# Nanobody variants against a DUF2442 domain-containing protein from Verrucomicrobiae

Target sequence: MSTLIDKPKSASYSEGYVSIVMESGTDHRFPADQNPRLARGTDRQRKNIVISPFGVHWPDLDEDLSIAGIVRGDFGQFQKPNP

Starting nanobody, numbered sequentially like the target: QVQLQESGGGLVQAGGSLRLSCAASGSGLKIYDAGWYRQAPGKEREFVAGILRRGDTAYADSVKGRFTISRDNDTVYLQMNSLKPEDTAVYYCAAYAPIGEDSTQLLEYWGQGTQVTVSS

A model of the two together, with the target as the first chain:
């Protein structure tokens, strides 16, 4: 029983979907077009993903999403101003 | 080289509040993720709260509703309200920043830890 957060192991974009594999083996998948910044990007930009312990990042689109948010169904469709 | 400096720990009575700060310094600094972890004596280090570059947050269930993580550029804060004795621990700041300007690989940086003690 781990007290550390389950972290992303890999992330990819293919055929309109973002897929995230966690170190635990759990998978998350959501349509990229639910996220306005991903929807407006190119396939190349959507494929350029940086993973971190708390989430996934698209540096070309200045976007990130937390794993906690994705689990709750928040794929960025409730967009807020970026500070 | 990134260095993290924590402050704000101390002794507080149950029900009280503390605000932890974590200042990051170094040249070319770009922090993607930052977070707080804690470790009580004889226990494993556990996640407390995390924050992404654009401000999205995550919390451990045990602190949700009582703790708030926030950031202002390269300073990360943890507001701890309604503190309980089980919150007693050394609190560590962690930051995740790219190896180089174009790198997709992040390095992990840790602070020295700050003691939080909650008396009943």
């Amino acid at each position: 029983m781990s007290t550390l957060i389950d972290k992303p192991k890999s992330a990819s974009y293919s055929e309109g979907y973002v897929s995230i594999v966690m170190e635990s083996g759990t998978d998350h998948r959501f349509p990229a077009d639910q996220n306005p910044r991903l929807a407006r990007g190119t396939d190349r930009q959507r494929k350029n993903i940086v993973i971190s312990p708390f989430g996934v990042h698209w540096p070309d689109l200045d976007e990130d999403l937390s794993i906690a948010g994705i689990v709750r169904g928040d794929f960025g469709q409730f967009q807020k101003p970026n500070p | 080289q990134v260095q993290l400096q924590e402050s704000g720990g101390g002794l507080v009575q149950a029900g009280g509040s503390l605000r932890l700060s974590c200042a990051a310094s170094g040249s070319g600094l770009k922090i993607y993720d930052a977070g707080w972890y804690r470790q009580a004596p004889g226990k494993e280090r556990e996640f407390v709260a995390g924050i992404l570059r654009r401000g999205d947050t995550a919390y451990a269930d045990s602190v949700k509703g009582r703790f708030t993580i926030s950031r202002d550029n390269d300073t990360v804060y943890l507001q701890m309200n309604s503190l309980k004795p089980e919150d007693t621990a050394v609190y560590y700041c962690a930051a995740y920043a790219p190896i180089g300007e174009d790198s997709t690989q992040l390095l992990e940086y840790w602070g020295q830890g700050t003691q939080v003690t909650v008396s009943s």

All structures and binding outcomes here come from computational prediction, not measurement.

## Leu52Asn/Tyr96His

In the starting design, the initial reference, binder Leu52 in CDR2 rests against target Phe54, His57, Asp64, Leu65 and Ser66. Binder Tyr96 in CDR3 touches target Pro53 and Phe54. Replacing both is predicted to destabilize the complex severely, and no reliable pose emerges. Smaller, more polar side chains may cover target Phe54 poorly, though either substitution could be responsible.

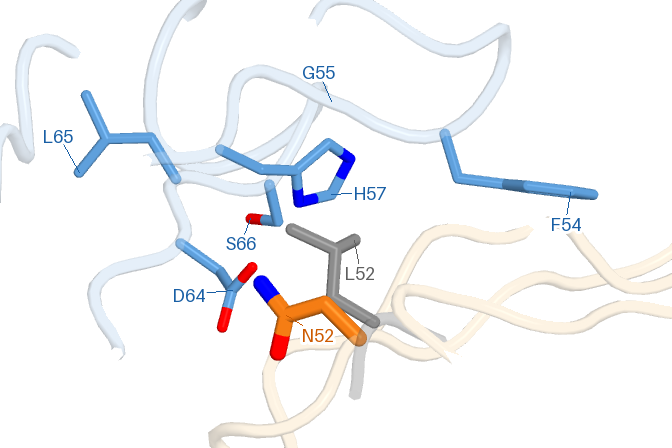
Leu52Asn near target Phe54, His57 and Asp64, with the old side chain gray, the new one orange and target residues blue. Each close-up shows one of several predicted models, with close polar atoms joined by dashes; the discussion ignores those that don't recur across predictions.

## Leu52Pro/Arg54His

This variant changes binder Leu52 together with Arg54, which forms a salt bridge with target Glu63 and hydrogen-bonds to Asp62 and Asp64, near the like-charged Arg37. The pair is predicted to destabilize the complex. Pro52 retains only target Phe54 and Ser66, and His54 only Asp64. Binder Asp56 gains a salt bridge to target Arg72, which apparently cannot offset the lost interactions with the acidic stretch.

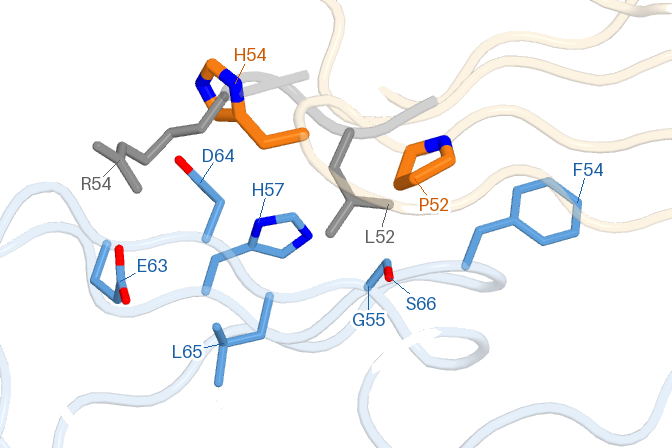
Leu52Pro and Arg54His beside target Phe54, Glu63, Asp64 and Ser66.

## Tyr32Phe

Binder Tyr32 in CDR1 lies against target Val50 and His57. Removing its hydroxyl leaves predicted stability essentially unchanged, and the reference stays. Phe32 makes the same contacts, suggesting that the ring does the work here.

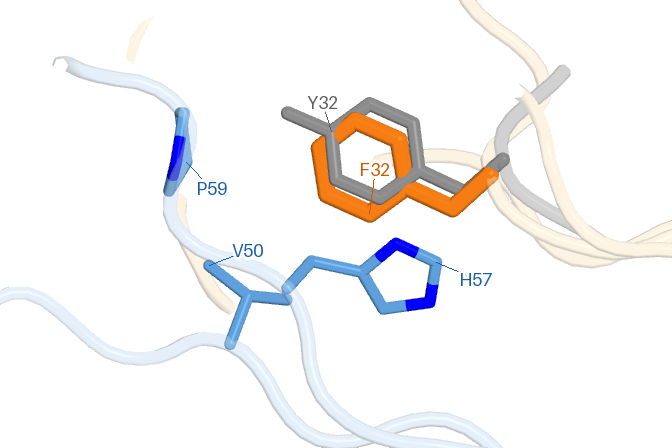
Tyr32Phe with target Val50, His57 and Pro59.

## Arg53Phe/Gln105Arg

Binder Arg53 in CDR2 hydrogen-bonds to target Asp64 through its own backbone, while Gln105 in CDR3 has no persistent target contact. Together the substitutions are predicted to stabilize the complex, and this variant becomes the reference. Phe53 keeps the backbone bond and Arg105 finds no lasting partner, so the contacts do not explain the gain.

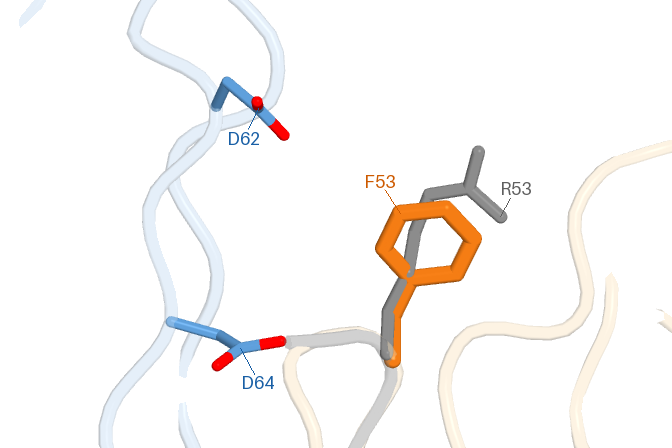
Arg53Phe near target Asp62 and Asp64.

## Asp33Phe/Arg54Gly

Binder Asp33 in CDR1 hydrogen-bonds to target Ser52, His57 and the backbone of Phe54. Binder Arg54 now forms salt bridges with both target Asp62 and Glu63. A large destabilization is predicted for this variant, which has no dependable pose. Neither phenylalanine nor glycine can make those polar side-chain interactions, so two anchors are probably lost at once.

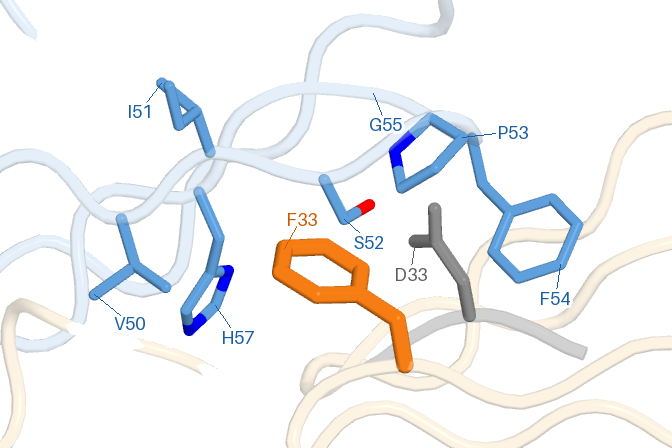
Asp33Phe among target Ser52, Phe54 and His57.

## Tyr32Met/Arg54Lys

These substitutions replace the binder's ring against target Val50 and His57 and its guanidinium group beside Asp62 and Glu63. The modelled complex is destabilized. Met32 touches only target His57, and Lys54 loses the salt bridges while remaining near target Arg37. Positive charge alone may not reproduce arginine's reach and bonding geometry, although the missing ring could also matter.

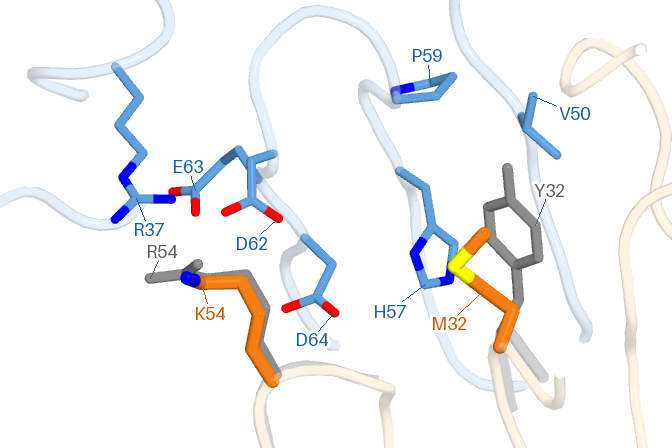
Tyr32Met and Arg54Lys with target Val50, His57, Asp62 and Glu63.

## Asp33Thr/Leu52Lys

Binder Asp33 and Leu52 both contact target Phe54 and His57. Changing them together is predicted to destabilize the complex greatly, leaving no trustworthy pose. Threonine lacks the carboxylate, and lysine brings a long, charged chain into a partly nonpolar site. Either could be disruptive.

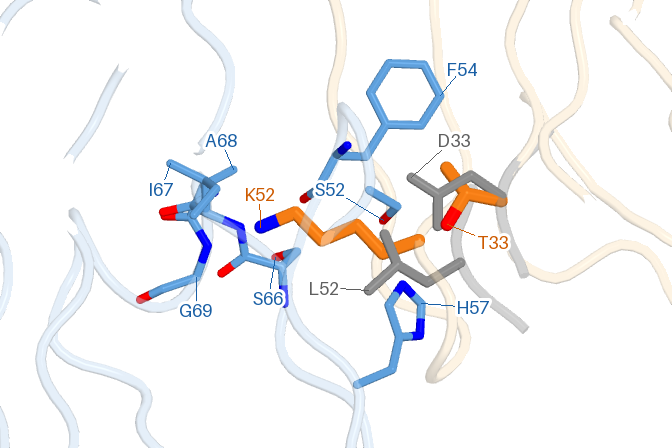
Asp33Thr and Leu52Lys, overlaid on the reference pose, near target Ser52, Phe54, His57 and Ser66.

## Asp33Tyr/Leu106Tyr

Tyrosines replace binder Asp33, the hydrogen-bond partner of target Ser52 and His57, and Leu106 in CDR3, which touches target Val50 and Ser52. The prediction is a strongly destabilized complex with no well-defined arrangement. The rings may crowd the surface around target Ser52, besides removing the aspartate's bonds.

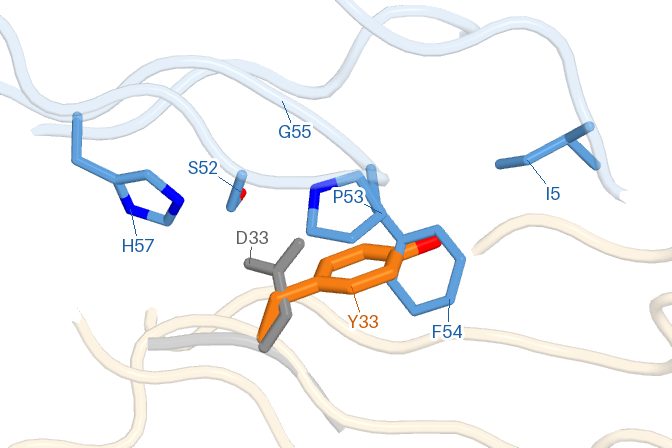
Asp33Tyr, overlaid on the reference pose, with target Ser52, Phe54 and His57.

## Asp33Pro/Tyr96Asn

Here the binder gives up Asp33, bonded to target Ser52 and His57, and Tyr96, which leans on target Pro53. Predicted stability falls sharply, and the model finds no credible pose. Proline cannot supply the side-chain hydrogen bonds and may distort CDR1, while asparagine offers much less packing surface than tyrosine.

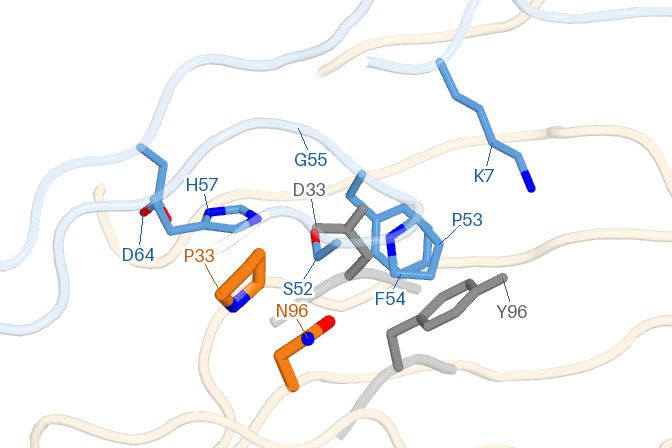
Asp33Pro and Tyr96Asn around target Ser52, Pro53, Phe54 and His57.

## Gly35Ala/Leu52Arg

Binder Gly35 only grazes target Phe54, which binder Leu52 contacts directly. Enlarging both is predicted to destabilize the complex heavily, with no pose to interpret. Space around that target ring may be limited, although the effects of the added methyl and the bulky cation cannot be separated.

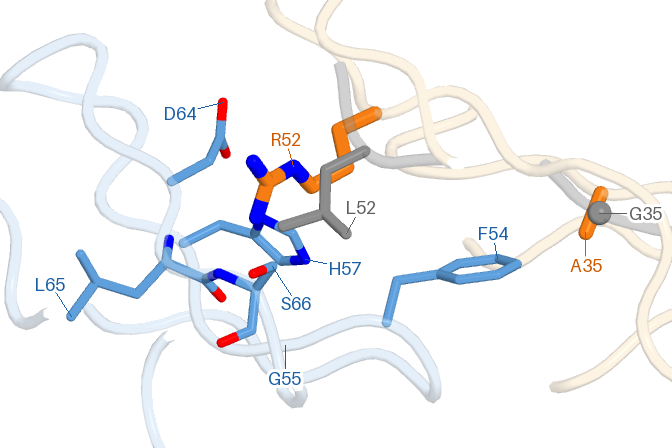
Gly35Ala and Leu52Arg near target Phe54, His57 and Asp64.

## Ala34Leu

Binder Ala34 in CDR1 has only marginal contact with target Phe54. Leucine here is predicted to stabilize the complex and is carried into the new reference. Its target contact is just as faint. Better packing inside the nanobody might steady neighboring Asp33, but the interface contacts offer no explanation.

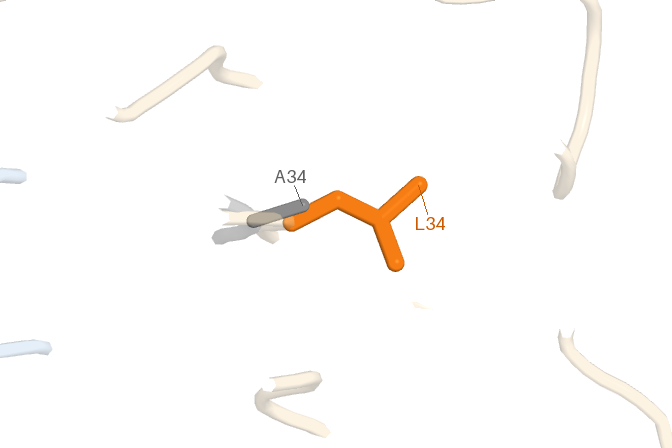
Ala34Leu, with no target residue close enough to be drawn.

## Gly35Asp/Gly50Val

Binder Gly35 and Gly50 each lie at the edge of contact with target Phe54. Giving them side chains is predicted to destabilize the complex substantially. Both new residues press against that ring, and binder Glu46 loses target Thr3. The glycines probably leave room for the target's phenylalanine, and a carboxylate is also a poor neighbor for it.

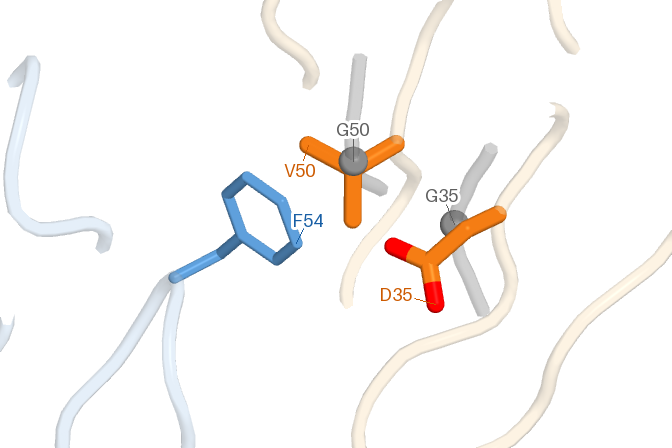
Gly35Asp and Gly50Val beside target Phe54.

## Leu106Met

Binder Leu106 sits against target Val50 and Ser52. With methionine, the complex is predicted to be about as stable as the reference, which is retained. Met106 additionally reaches target Ile51 and His57, while binder Tyr32 loses target Val50. The gains and losses may simply cancel.

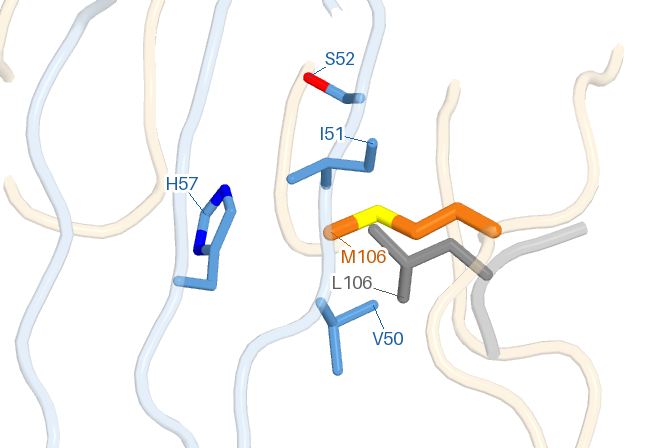
Leu106Met with target Val50, Ile51, Ser52 and His57.

## Leu52His/Tyr96Glu

In the current reference, binder Leu52 spans target Phe54, Gly55, His57 and Asp64 through Ser66, while Tyr96 covers target Ser52 through Phe54. This pair is predicted to be highly destabilizing. His52 bonds to the backbone of target Leu65, but Glu96 touches only Pro53. The pose shifts, and binder Asp33 loses its bond to target His57. That displacement and reduced aromatic packing are plausible causes.

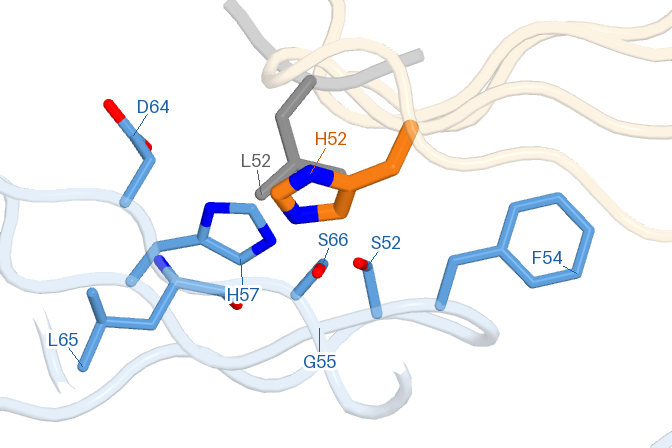
Leu52His near target Phe54, His57 and Leu65.

## Leu52Tyr/Arg54Lys

This variant alters binder Leu52, beside target Phe54 and His57, and Arg54, salt-bridged to target Glu63. A major destabilization is predicted. Tyr52 bonds to the backbone of target Leu65, and Lys54 bonds only to that of Asp64. Again the pose moves and binder Asp33 releases target His57, suggesting that a ring at binder position 52 displaces other interactions. The lost salt bridge may add to the cost.

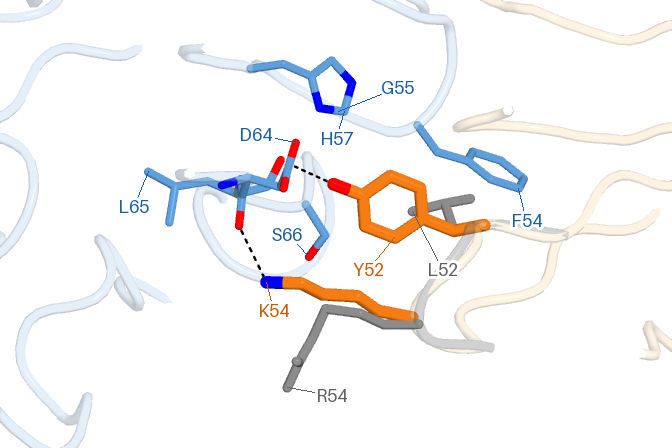
Leu52Tyr and Arg54Lys, with the reference binder overlaid on the variant's pose, near target Phe54, His57, Asp64 and Leu65.

## Ile51Leu

Binder Ile51 in CDR2 scarcely reaches target Phe54. Swapping it for its isomer is predicted to destabilize the complex dramatically. Leu51 is equally peripheral, so target contacts do not account for the result. Isoleucine's branching may help hold CDR2 in shape.

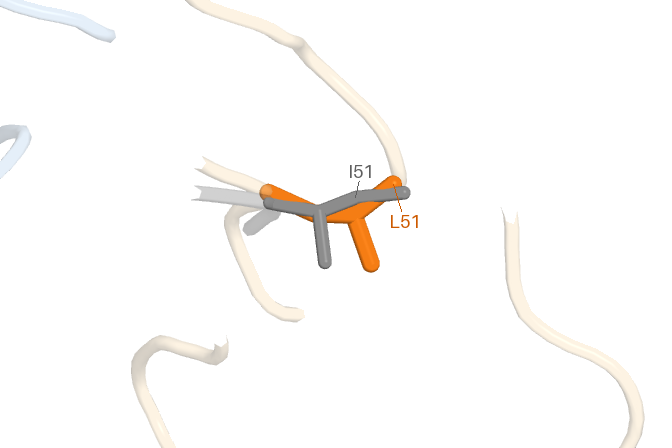
Ile51Leu, with no target residue near enough to be shown.

## Asp33Glu/Asp56Ser

Binder Asp33 hydrogen-bonds to target Ser52 and His57, and Asp56 in CDR2 to target Ser66. The substitutions are predicted to destabilize the complex. Glu33 keeps target Ser52 and bonds to the Phe54 backbone but loses His57, while Ser56 hardly meets Ser66. Unlike the other variants at binder position 33, this one retains a pose, suggesting that the carboxylate matters and that aspartate positions it better.

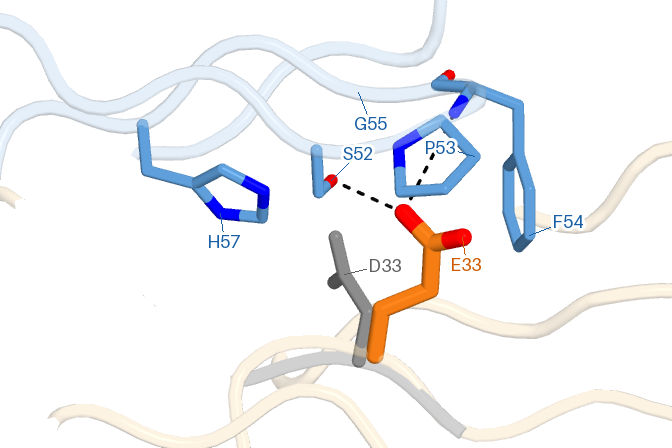
Asp33Glu with target Ser52, Phe54 and His57.

## Asp56Thr/Glu108Tyr

Binder Asp56 bonds to target Ser66, whereas Glu108 in CDR3 only brushes target Pro53. For this variant, the predicted destabilization is large. Thr56 touches target Ser66 without the hydrogen bond, and Tyr108 settles against Pro53. Meanwhile, binder Phe47 loses target Ile5 and binder Tyr96 loses target Phe54. The new ring contact seems a poor exchange for these interactions.

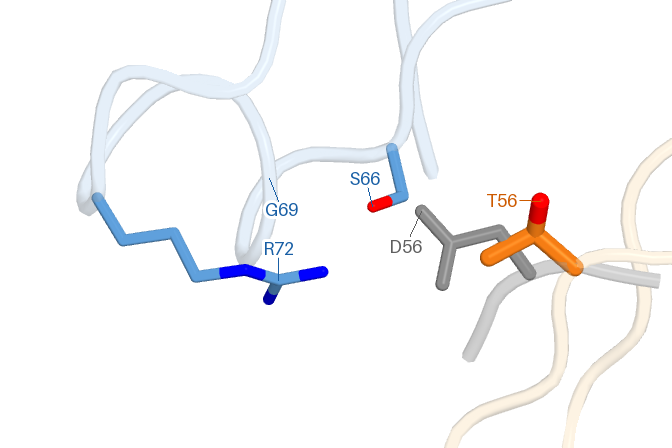
Asp56Thr near target Ser66, Gly69 and Arg72.

## Leu52Ala/Ala58Val

Binder Leu52 makes broad contact from target Phe54 across to Ser66, while Ala58 in CDR2 has just a glancing contact with target Ala68. The combination is predicted to stabilize the complex and becomes the reference. Ala52 touches only target Ser66, but Val58 packs against target Ile5 and Phe54. Binder Lys30 gains salt bridges to target Asp62 and Asp64, while binder Phe53 trades its backbone bond to Asp64 for packing. Moving hydrophobic bulk may let CDR2 seat better, though neither substitution is tested alone.

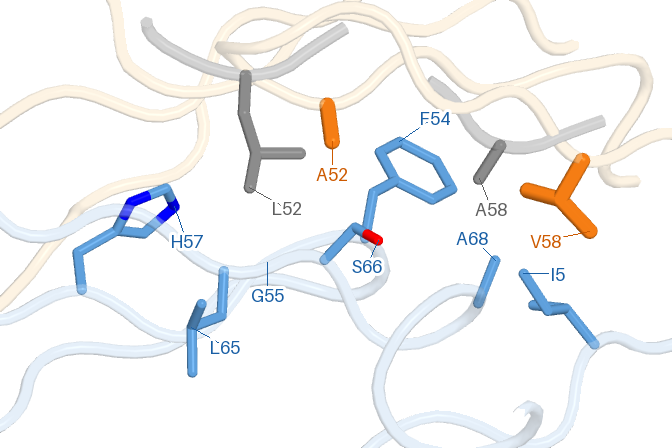
Leu52Ala and Ala58Val with target Ile5, Phe54, His57 and Ser66.

## Final design and target preferences

The best design overall carries Ala34Leu/Leu52Ala/Arg53Phe/Ala58Val/Gln105Arg. It is predicted to form a far more stable complex than the starting nanobody, with a confidently modelled interface.

Final sequence: QVQLQESGGGLVQAGGSLRLSCAASGSGLKIYDLGWYRQAPGKEREFVAGIAFRGDTVYADSVKGRFTISRDNDTVYLQMNSLKPEDTAVYYCAAYAPIGEDSTRLLEYWGQGTQVTVSS

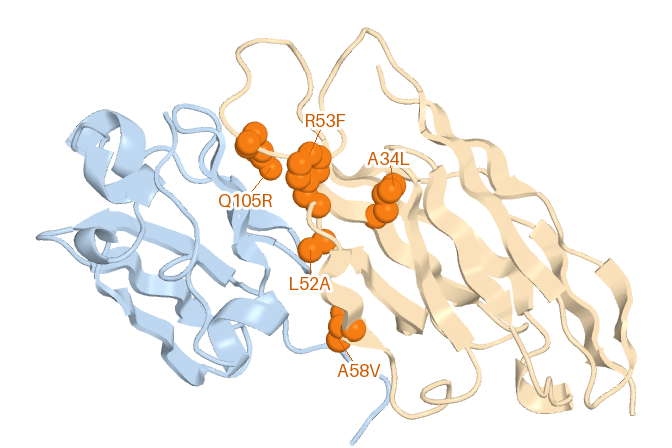
The final complex, with the target pale blue, the binder pale orange and side chains that differ from the start as orange spheres.

The predictions favor nonpolar and aromatic packing around target Phe54, Ile5 and Pro53, supplied by binder Phe47, Val58 and Tyr96, with glycines at binder positions 35 and 50 apparently leaving room. Near target Val50 and His57, tyrosine or phenylalanine suits binder position 32, and leucine or methionine suits 106.

Polar anchors surround this patch. Binder Asp33 bonds to target Ser52 and His57, and binder Asp56 to target Ser66 and Arg72. The target's acidic stretch from Asp62 to Asp64 is met by binder Lys30 and Arg54. Every variant replacing Asp33, Arg54 or Asp56 fares worse in the predictions, although each carries a second substitution.

At binder position 52, the modelled preference is alanine paired with Val58, followed by the original leucine. Away from direct contact, the predictions favor binder Leu34 and Ile51. They also favor the binder's Phe53/Arg105 pair, for unclear reasons. They argue against polar, charged, aromatic or proline residues at binder position 52, against smaller polar replacements for Tyr96, and against crowding target Phe54.